Target: BTB domain-containing protein

Target sequence: MQYSHHCEHLLERLNKQREAGFLCDCTIEIGEFQFKAHRNVLASFSEYFGAIYRSTSENNVFLDQSQVKADGFQKLLEFIYTGTLNLDRDI

Starting minibinder sequence: SRADREENRRLEALEEVLLNAREFLVFEIRSLERMGPSGPIIAGLVRSRAALAATRRAKRATERALREVRRRLAQ

In silico complex, binder last:
Amino acid sequence: MQYSHHCEHLLERLNKQREAGFLCDCTIEIGEFQFKAHRNVLASFSEYFGAIYRSTSENNVFLDQSQVKADGFQKLLEFIYTGTLNLDRDI
Amino acid sequence: SRADREENRRLEALEEVLLNAREFLVFEIRSLERMGPSGPIIAGLVRSRAALAATRRAKRATERALREVRRRLAQ
Repeated sequence: MQYSHHCEHLLERLNKQREAGFLCDCTIEIGEFQFKAHRNVLASFSEYFGAIYRSTSENNVFLDQSQVKADGFQKLLEFIYTGTLNLDRDI
Repeated sequence: SRADREENRRLEALEEVLLNAREFLVFEIRSLERMGPSGPIIAGLVRSRAALAATRRAKRATERALREVRRRLAQ
């Protein structure tokens, strides 16, 4: 309980930072869409992003929109930062 | 029941996340494969072989999770 609550609190704060662009040090570009994020969060979940950030100091990462859909990436990004989807759990 | 409907909504949301994750893992694998050991950009940092192996393991785990979620939804 206490351990789980601590992790959830941290993720909630990081997700609020992402939504506000605060301390975001990377931008993912897919076609006309841009997604701000934190490098250390992305690299912690994905060896692909880890490989990118080891090879470049550039903030912008371009993903081919013919291969990656922006709405799918948005949902994945939300999951990375929350561990859940925005689905109602109540009555 | 209400509990059953809530569980199904959670499973459907999880399925959607896993499908999006799988699609992105496929993209990651293709990107890492194109770069090769001497690529000047992403893979040129070296560890493309280790990153590719880890990414393939993640894709297999995602596929296993998808099968389990779909099995539960079929009940």

All structures and binding effects described here were predicted by computation, and none was measured experimentally.

## Trial 1: L32V

L32V, in the binder's first helix, was predicted to weaken binding. Valine is shorter than leucine and less suited to a helix, but neither design could be placed reliably on the target, so no contacts explained the result. The starting design remained the parent.

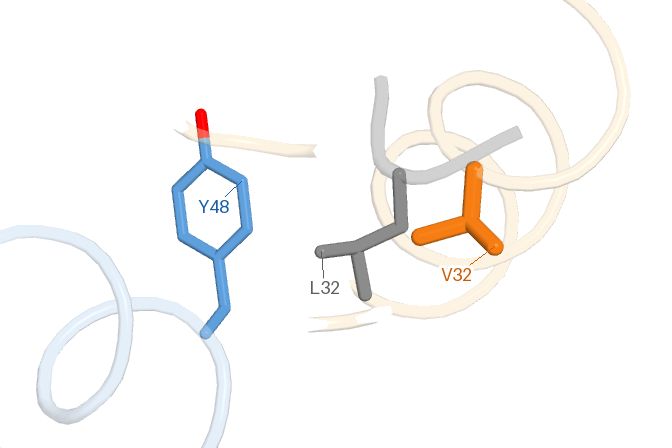
L32V beside target Y48, with the old side chain in gray, the new one in orange and the target residue in blue. These views use one predicted model apiece and draw its polar contacts as dashes; the discussion ignores those that don't recur across predictions.

## Trial 2: V17L+A51R

V17L+A51R strengthened predicted binding and became the parent. The binder now adopted a well-defined pose. In helix 1, L17 lay against the hydrophobic target residues L76, F79 and L85. In helix 2, R51 touched target E47, G50 and A51 and formed a salt bridge with E47, although it was also near the target's positively charged R54. Better nonpolar reach and charge pairing were both plausible contributors, and the trial did not separate them.

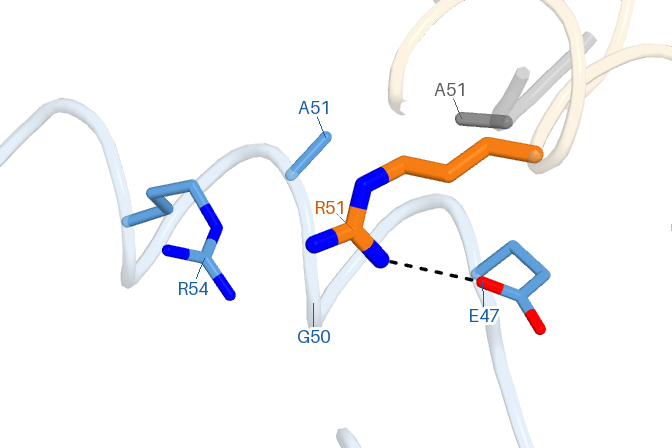
A51R with target E47, G50, A51 and R54.

## Trial 3: F27S

F27S was predicted to weaken binding greatly. The parent's F27 ring, in helix 1, rested against target Y48, L63, Q67 and V68, whereas the variant had no reliable pose. A small, polar serine probably could not cover this largely nonpolar patch.

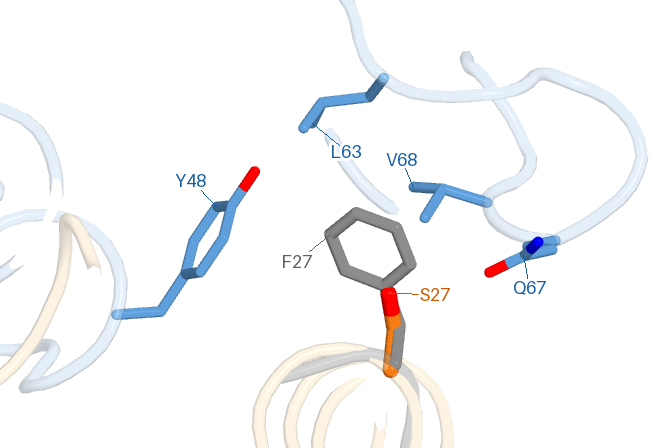
F27S, overlaid on the parent's pose, with target Y48, L63, Q67 and V68.

## Trial 4: L17F+F27W

With L17F+F27W, computed binding was far weaker. Both mutations enlarged interface side chains, one facing target L76, F79 and L85 and the other the patch around target Y48 and V68. The binder's placement became uncertain, perhaps through crowding, but this trial alone could not say at which site.

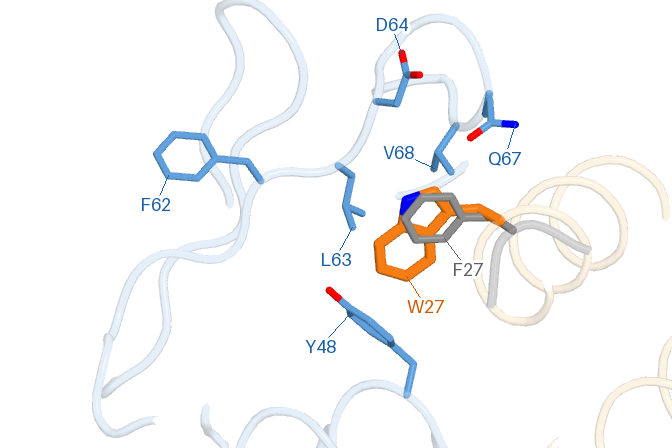
F27W among target Y48, F62, L63, D64, Q67 and V68.

## Trial 5: N20A

N20A was predicted to strengthen binding and was carried forward. In helix 1, N20 had touched target G72 and L76, while alanine touched only G72. Binder L17 gained contact with target K75, and binder E23 gained a hydrogen bond to the backbone of target K69. Binder E16 and F24 lost their respective contacts with target K75 and L63. A small, helix-favoring side chain may have seated better here than a polar amide.

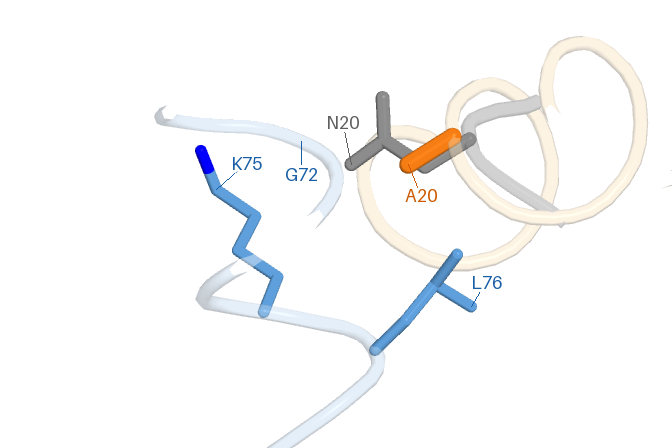
N20A opposite target G72, K75 and L76.

## Trial 6: S31Y+L32I

S31Y+L32I sharply weakened predicted binding. Both helix 1 residues had leaned on target Y48, and the variant could not be docked with confidence. Added bulk at 31, branching near the backbone at 32, or both may have disturbed that fit.

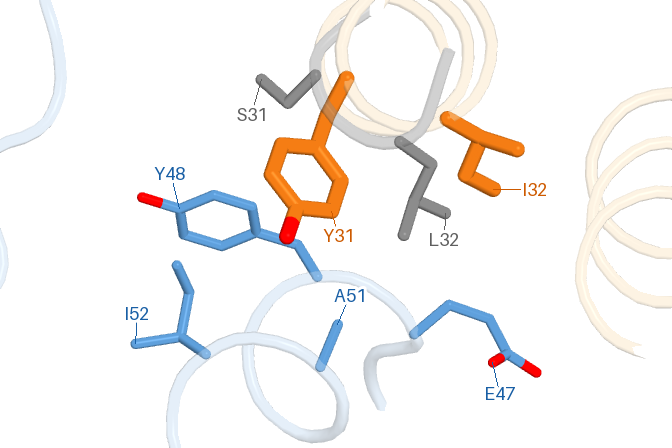
S31Y+L32I with target E47, Y48, A51 and I52.

## Trial 7: E23K+R51D

The charge reversals E23K+R51D were predicted to weaken binding severely. Binder E23 had contacted target Q67 and the K69 backbone, while binder R51 had made a salt bridge and a backbone hydrogen bond with target E47. No dependable pose remained. Aspartate would be expected to repel E47, though the lysine could also have contributed.

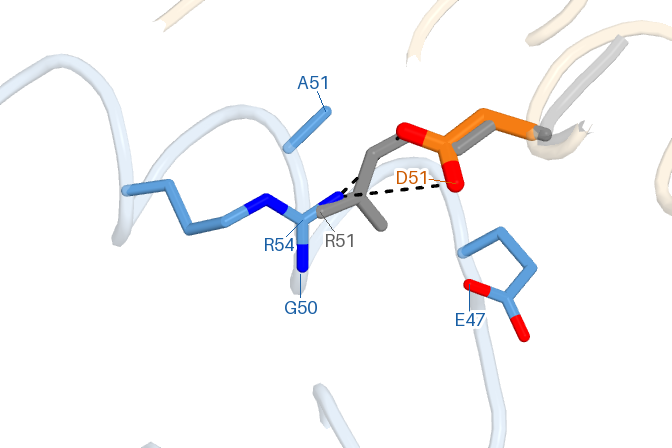
R51D near target E47, G50, A51 and R54.

## Trial 8: L17W+R51W

Modelled binding became much weaker with L17W+R51W. The parent's L17 had fitted against target K75, L76, F79 and L85, and its R51 had paired with target E47. Tryptophan added bulk at both positions and removed the charge at 51. Either change might explain why the variant lacked a clear pose.

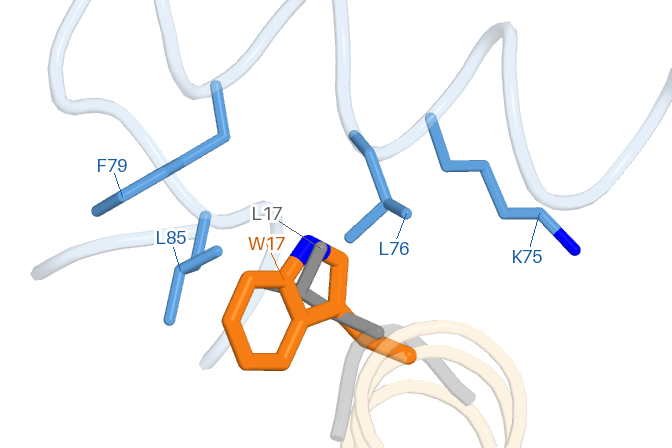
L17W with target K75, L76, F79 and L85.

## Trial 9: M35F

M35F was predicted to weaken binding by a wide margin. M35, at the end of binder helix 1, had touched target I52. The variant's position on the target was uncertain, suggesting that a rigid ring fitted poorly where flexible methionine could adapt.

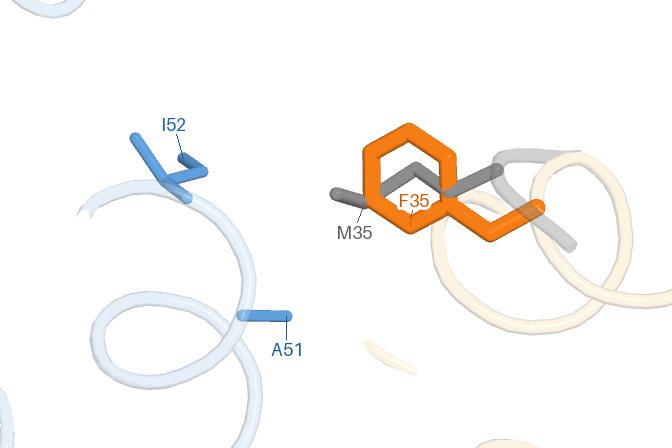
M35F beside target A51 and I52.

## Trial 10: L32V

On the current parent, L32V greatly weakened predicted binding. Binder L32 had contacted target Y48, and with valine no reliable pose was found. The direction agreed with trial 1, and valine's shorter reach or lower helix propensity could account for both results.

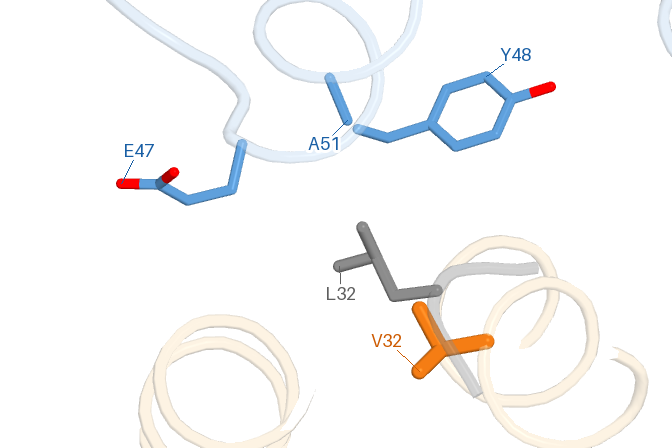
L32V with target E47, Y48 and A51.

## Trial 11: S31Y

S31Y alone was predicted to weaken binding. Tyrosine kept the contact with target Y48 and reached I52, while binder E23 and E28 added interactions with target K69 and the Y48 backbone, respectively. However, binder L32 lost target Y48 and binder M35 lost target I52. The large ring apparently made room by displacing its neighbors.

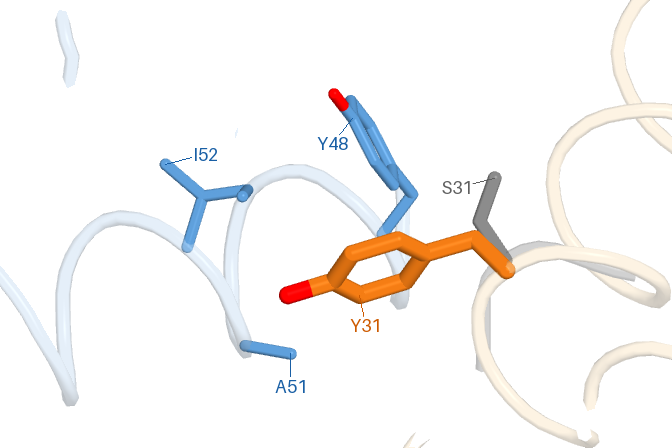
S31Y against target Y48, A51 and I52.

## Trial 12: A21E+S31I

A21E+S31I left computed binding far weaker. In helix 1, A21 had only grazed target L76, and S31 had sat against target Y48. The variant had no trustworthy pose. A charge beside leucine and a branched side chain at 31 were both possible causes.

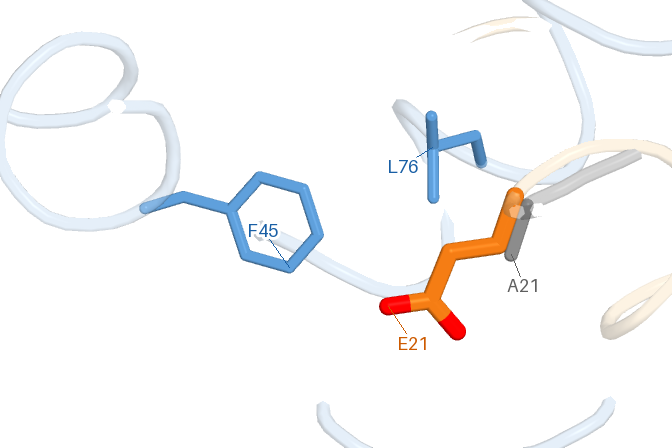
A21E with target F45 and L76.

## Trial 13: E28D

E28D was predicted to weaken binding drastically. E28, in binder helix 1, had hydrogen-bonded to target S46 and rested on Y48. Aspartate kept the charge but was one methylene shorter, and the pose became uncertain, suggesting that the carboxylate's reach mattered.

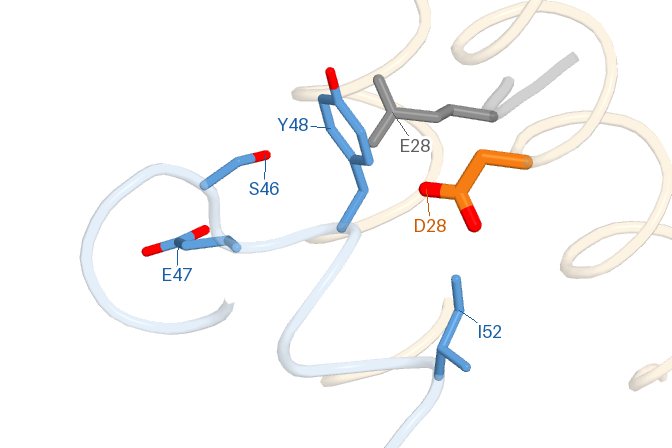
E28D near target S46, E47, Y48 and I52.

## Trial 14: E23R+E28Y

For E23R+E28Y, the prediction was much weaker binding. The mutations replaced the glutamates that had hydrogen-bonded to the target's K69 backbone and S46, respectively, and no clear pose survived. Trial 13 made position 28 a plausible cause, but E23R was never tested alone.

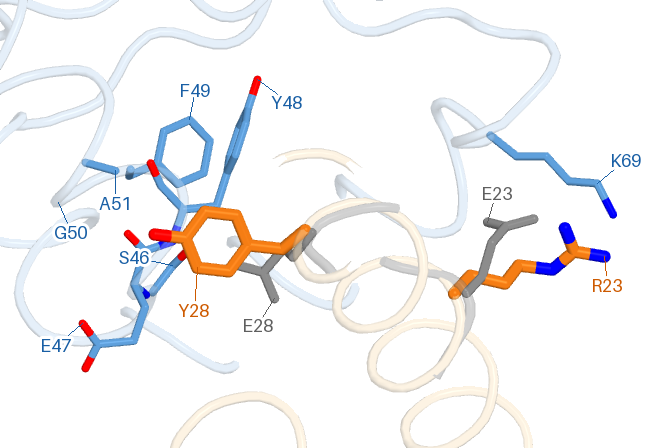
E23R+E28Y, overlaid on the parent's pose, with target S46, E47, Y48 and K69 among the residues drawn.

## Trial 15: A20N+R51S

A20N+R51S was predicted to weaken binding. Serine still touched target E47 but lacked arginine's salt bridge and backbone hydrogen bond. Asparagine regained target L76, and binder A13, E16 and F24 added contacts. However, binder L17 lost target K75 and L76, and binder E23 lost its bond to the target's K69 backbone. Either mutation could have contributed.

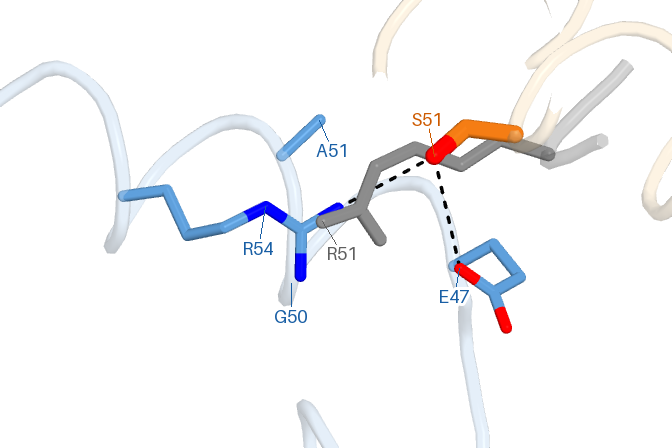
R51S with target E47, G50, A51 and R54.

## Trial 16: K59I

K59I greatly strengthened predicted binding and became the parent. Neither side chain at this helix 2 position made a persistent contact with the target. Elsewhere, binder E16, E23 and F24 gained contacts with target K75, V68 and Y48, respectively. Binder L32 lost target Y48, and binder R47 moved away from the like-charged target R54. Isoleucine may have altered how the binder's helices sat together, but the contacts gave no direct explanation.

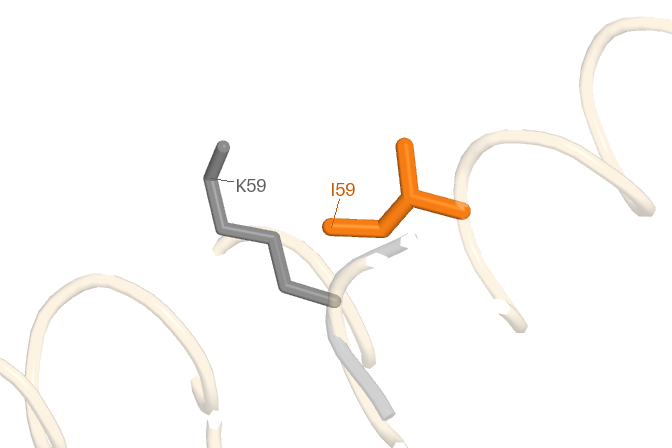
K59I, with the previous binder overlaid on the new pose.

## Trial 17: A21K

A21K was predicted to weaken binding. Lysine made fuller contact with target L76 than alanine had, and binder R51 gained contact with target E47. However, binder R47 lost its salt bridge to E47 and returned to target R54. That poorer charge pairing, or a charge beside nonpolar L76, may have outweighed the gains.

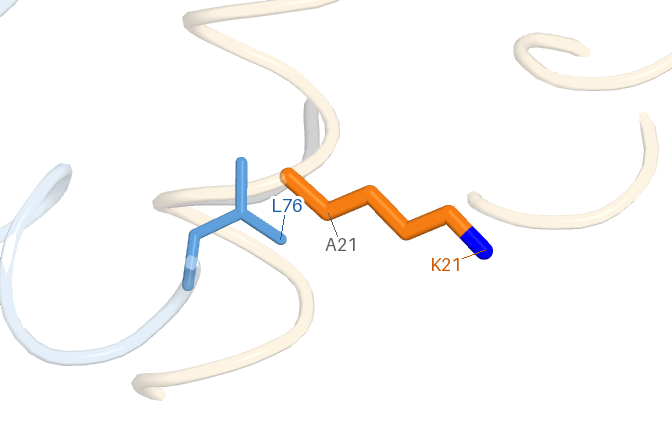
A21K beside target L76.

## Trial 18: R51F

Predicted binding weakened steeply with R51F. In this parent, R51 had hydrogen-bonded to the backbone of target F45, which a phenylalanine side chain could not do. The ring lay against target E47 instead, and binder E28 lost its hydrogen bonds to the target backbone at E47 and Y48. Arginine therefore seemed to support a wider polar network.

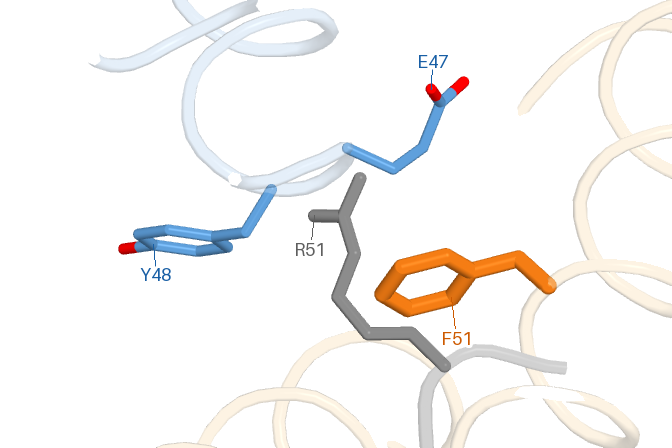
R51F with target E47 and Y48, the parent overlaid on the variant's pose.

## Trial 19: L17F

L17F left predicted binding essentially unchanged, and the parent was kept. Phenylalanine retained target L76, F79 and L85 but not K75, while binder A13 gained target L87. This tolerance pointed toward F27W as the problem in trial 4, although that trial had a different parent.

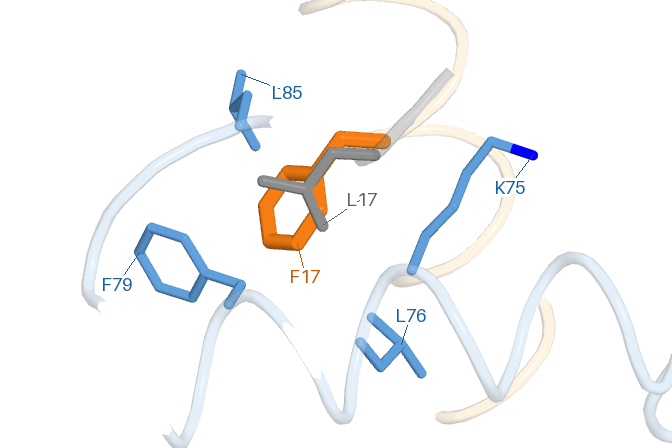
L17F with target K75, L76, F79 and L85.

## Final design and target preferences

The best design came from trial 16 and carried V17L+N20A+A51R+K59I. It had a confidently modelled interface and was predicted to bind far more strongly than the starting design.

Final sequence: SRADREENRRLEALEELLLAAREFLVFEIRSLERMGPSGPIIAGLVRSRARLAATRRAIRATERALREVRRRLAQ

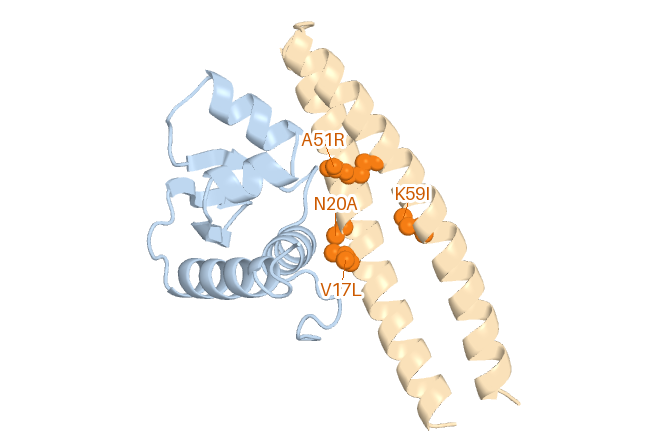
The final complex, with the target in pale blue, the binder in pale orange and side chains that differ from the start as orange spheres.

The predictions favored a largely hydrophobic face on binder helix 1. Leucine or phenylalanine at 17 covered target L76, F79 and L85, and a small alanine at 20 suited target G72. Binder F27 covered target Y48, L63, Q67 and V68, while binder F24, never mutated, contacted target Y48, F49, V68, F73 and L76. Near target E47, Y48 and I52, the preferred binder residues were a small serine at 31, leucine at 32 and flexible methionine at 35.

The target stretch from F45 to Y48 favored long polar partners: binder E28 and R51 for hydrogen bonds, and binder R47 for a salt bridge to target E47. Away from the interface, isoleucine was strongly preferred to lysine at binder position 59.

On the binder, the predictions disfavored shortening F27, E28 or L32, placing lysine at 21, and introducing aromatic rings at 31, 35 or 51, even where a larger side chain added target contacts of its own.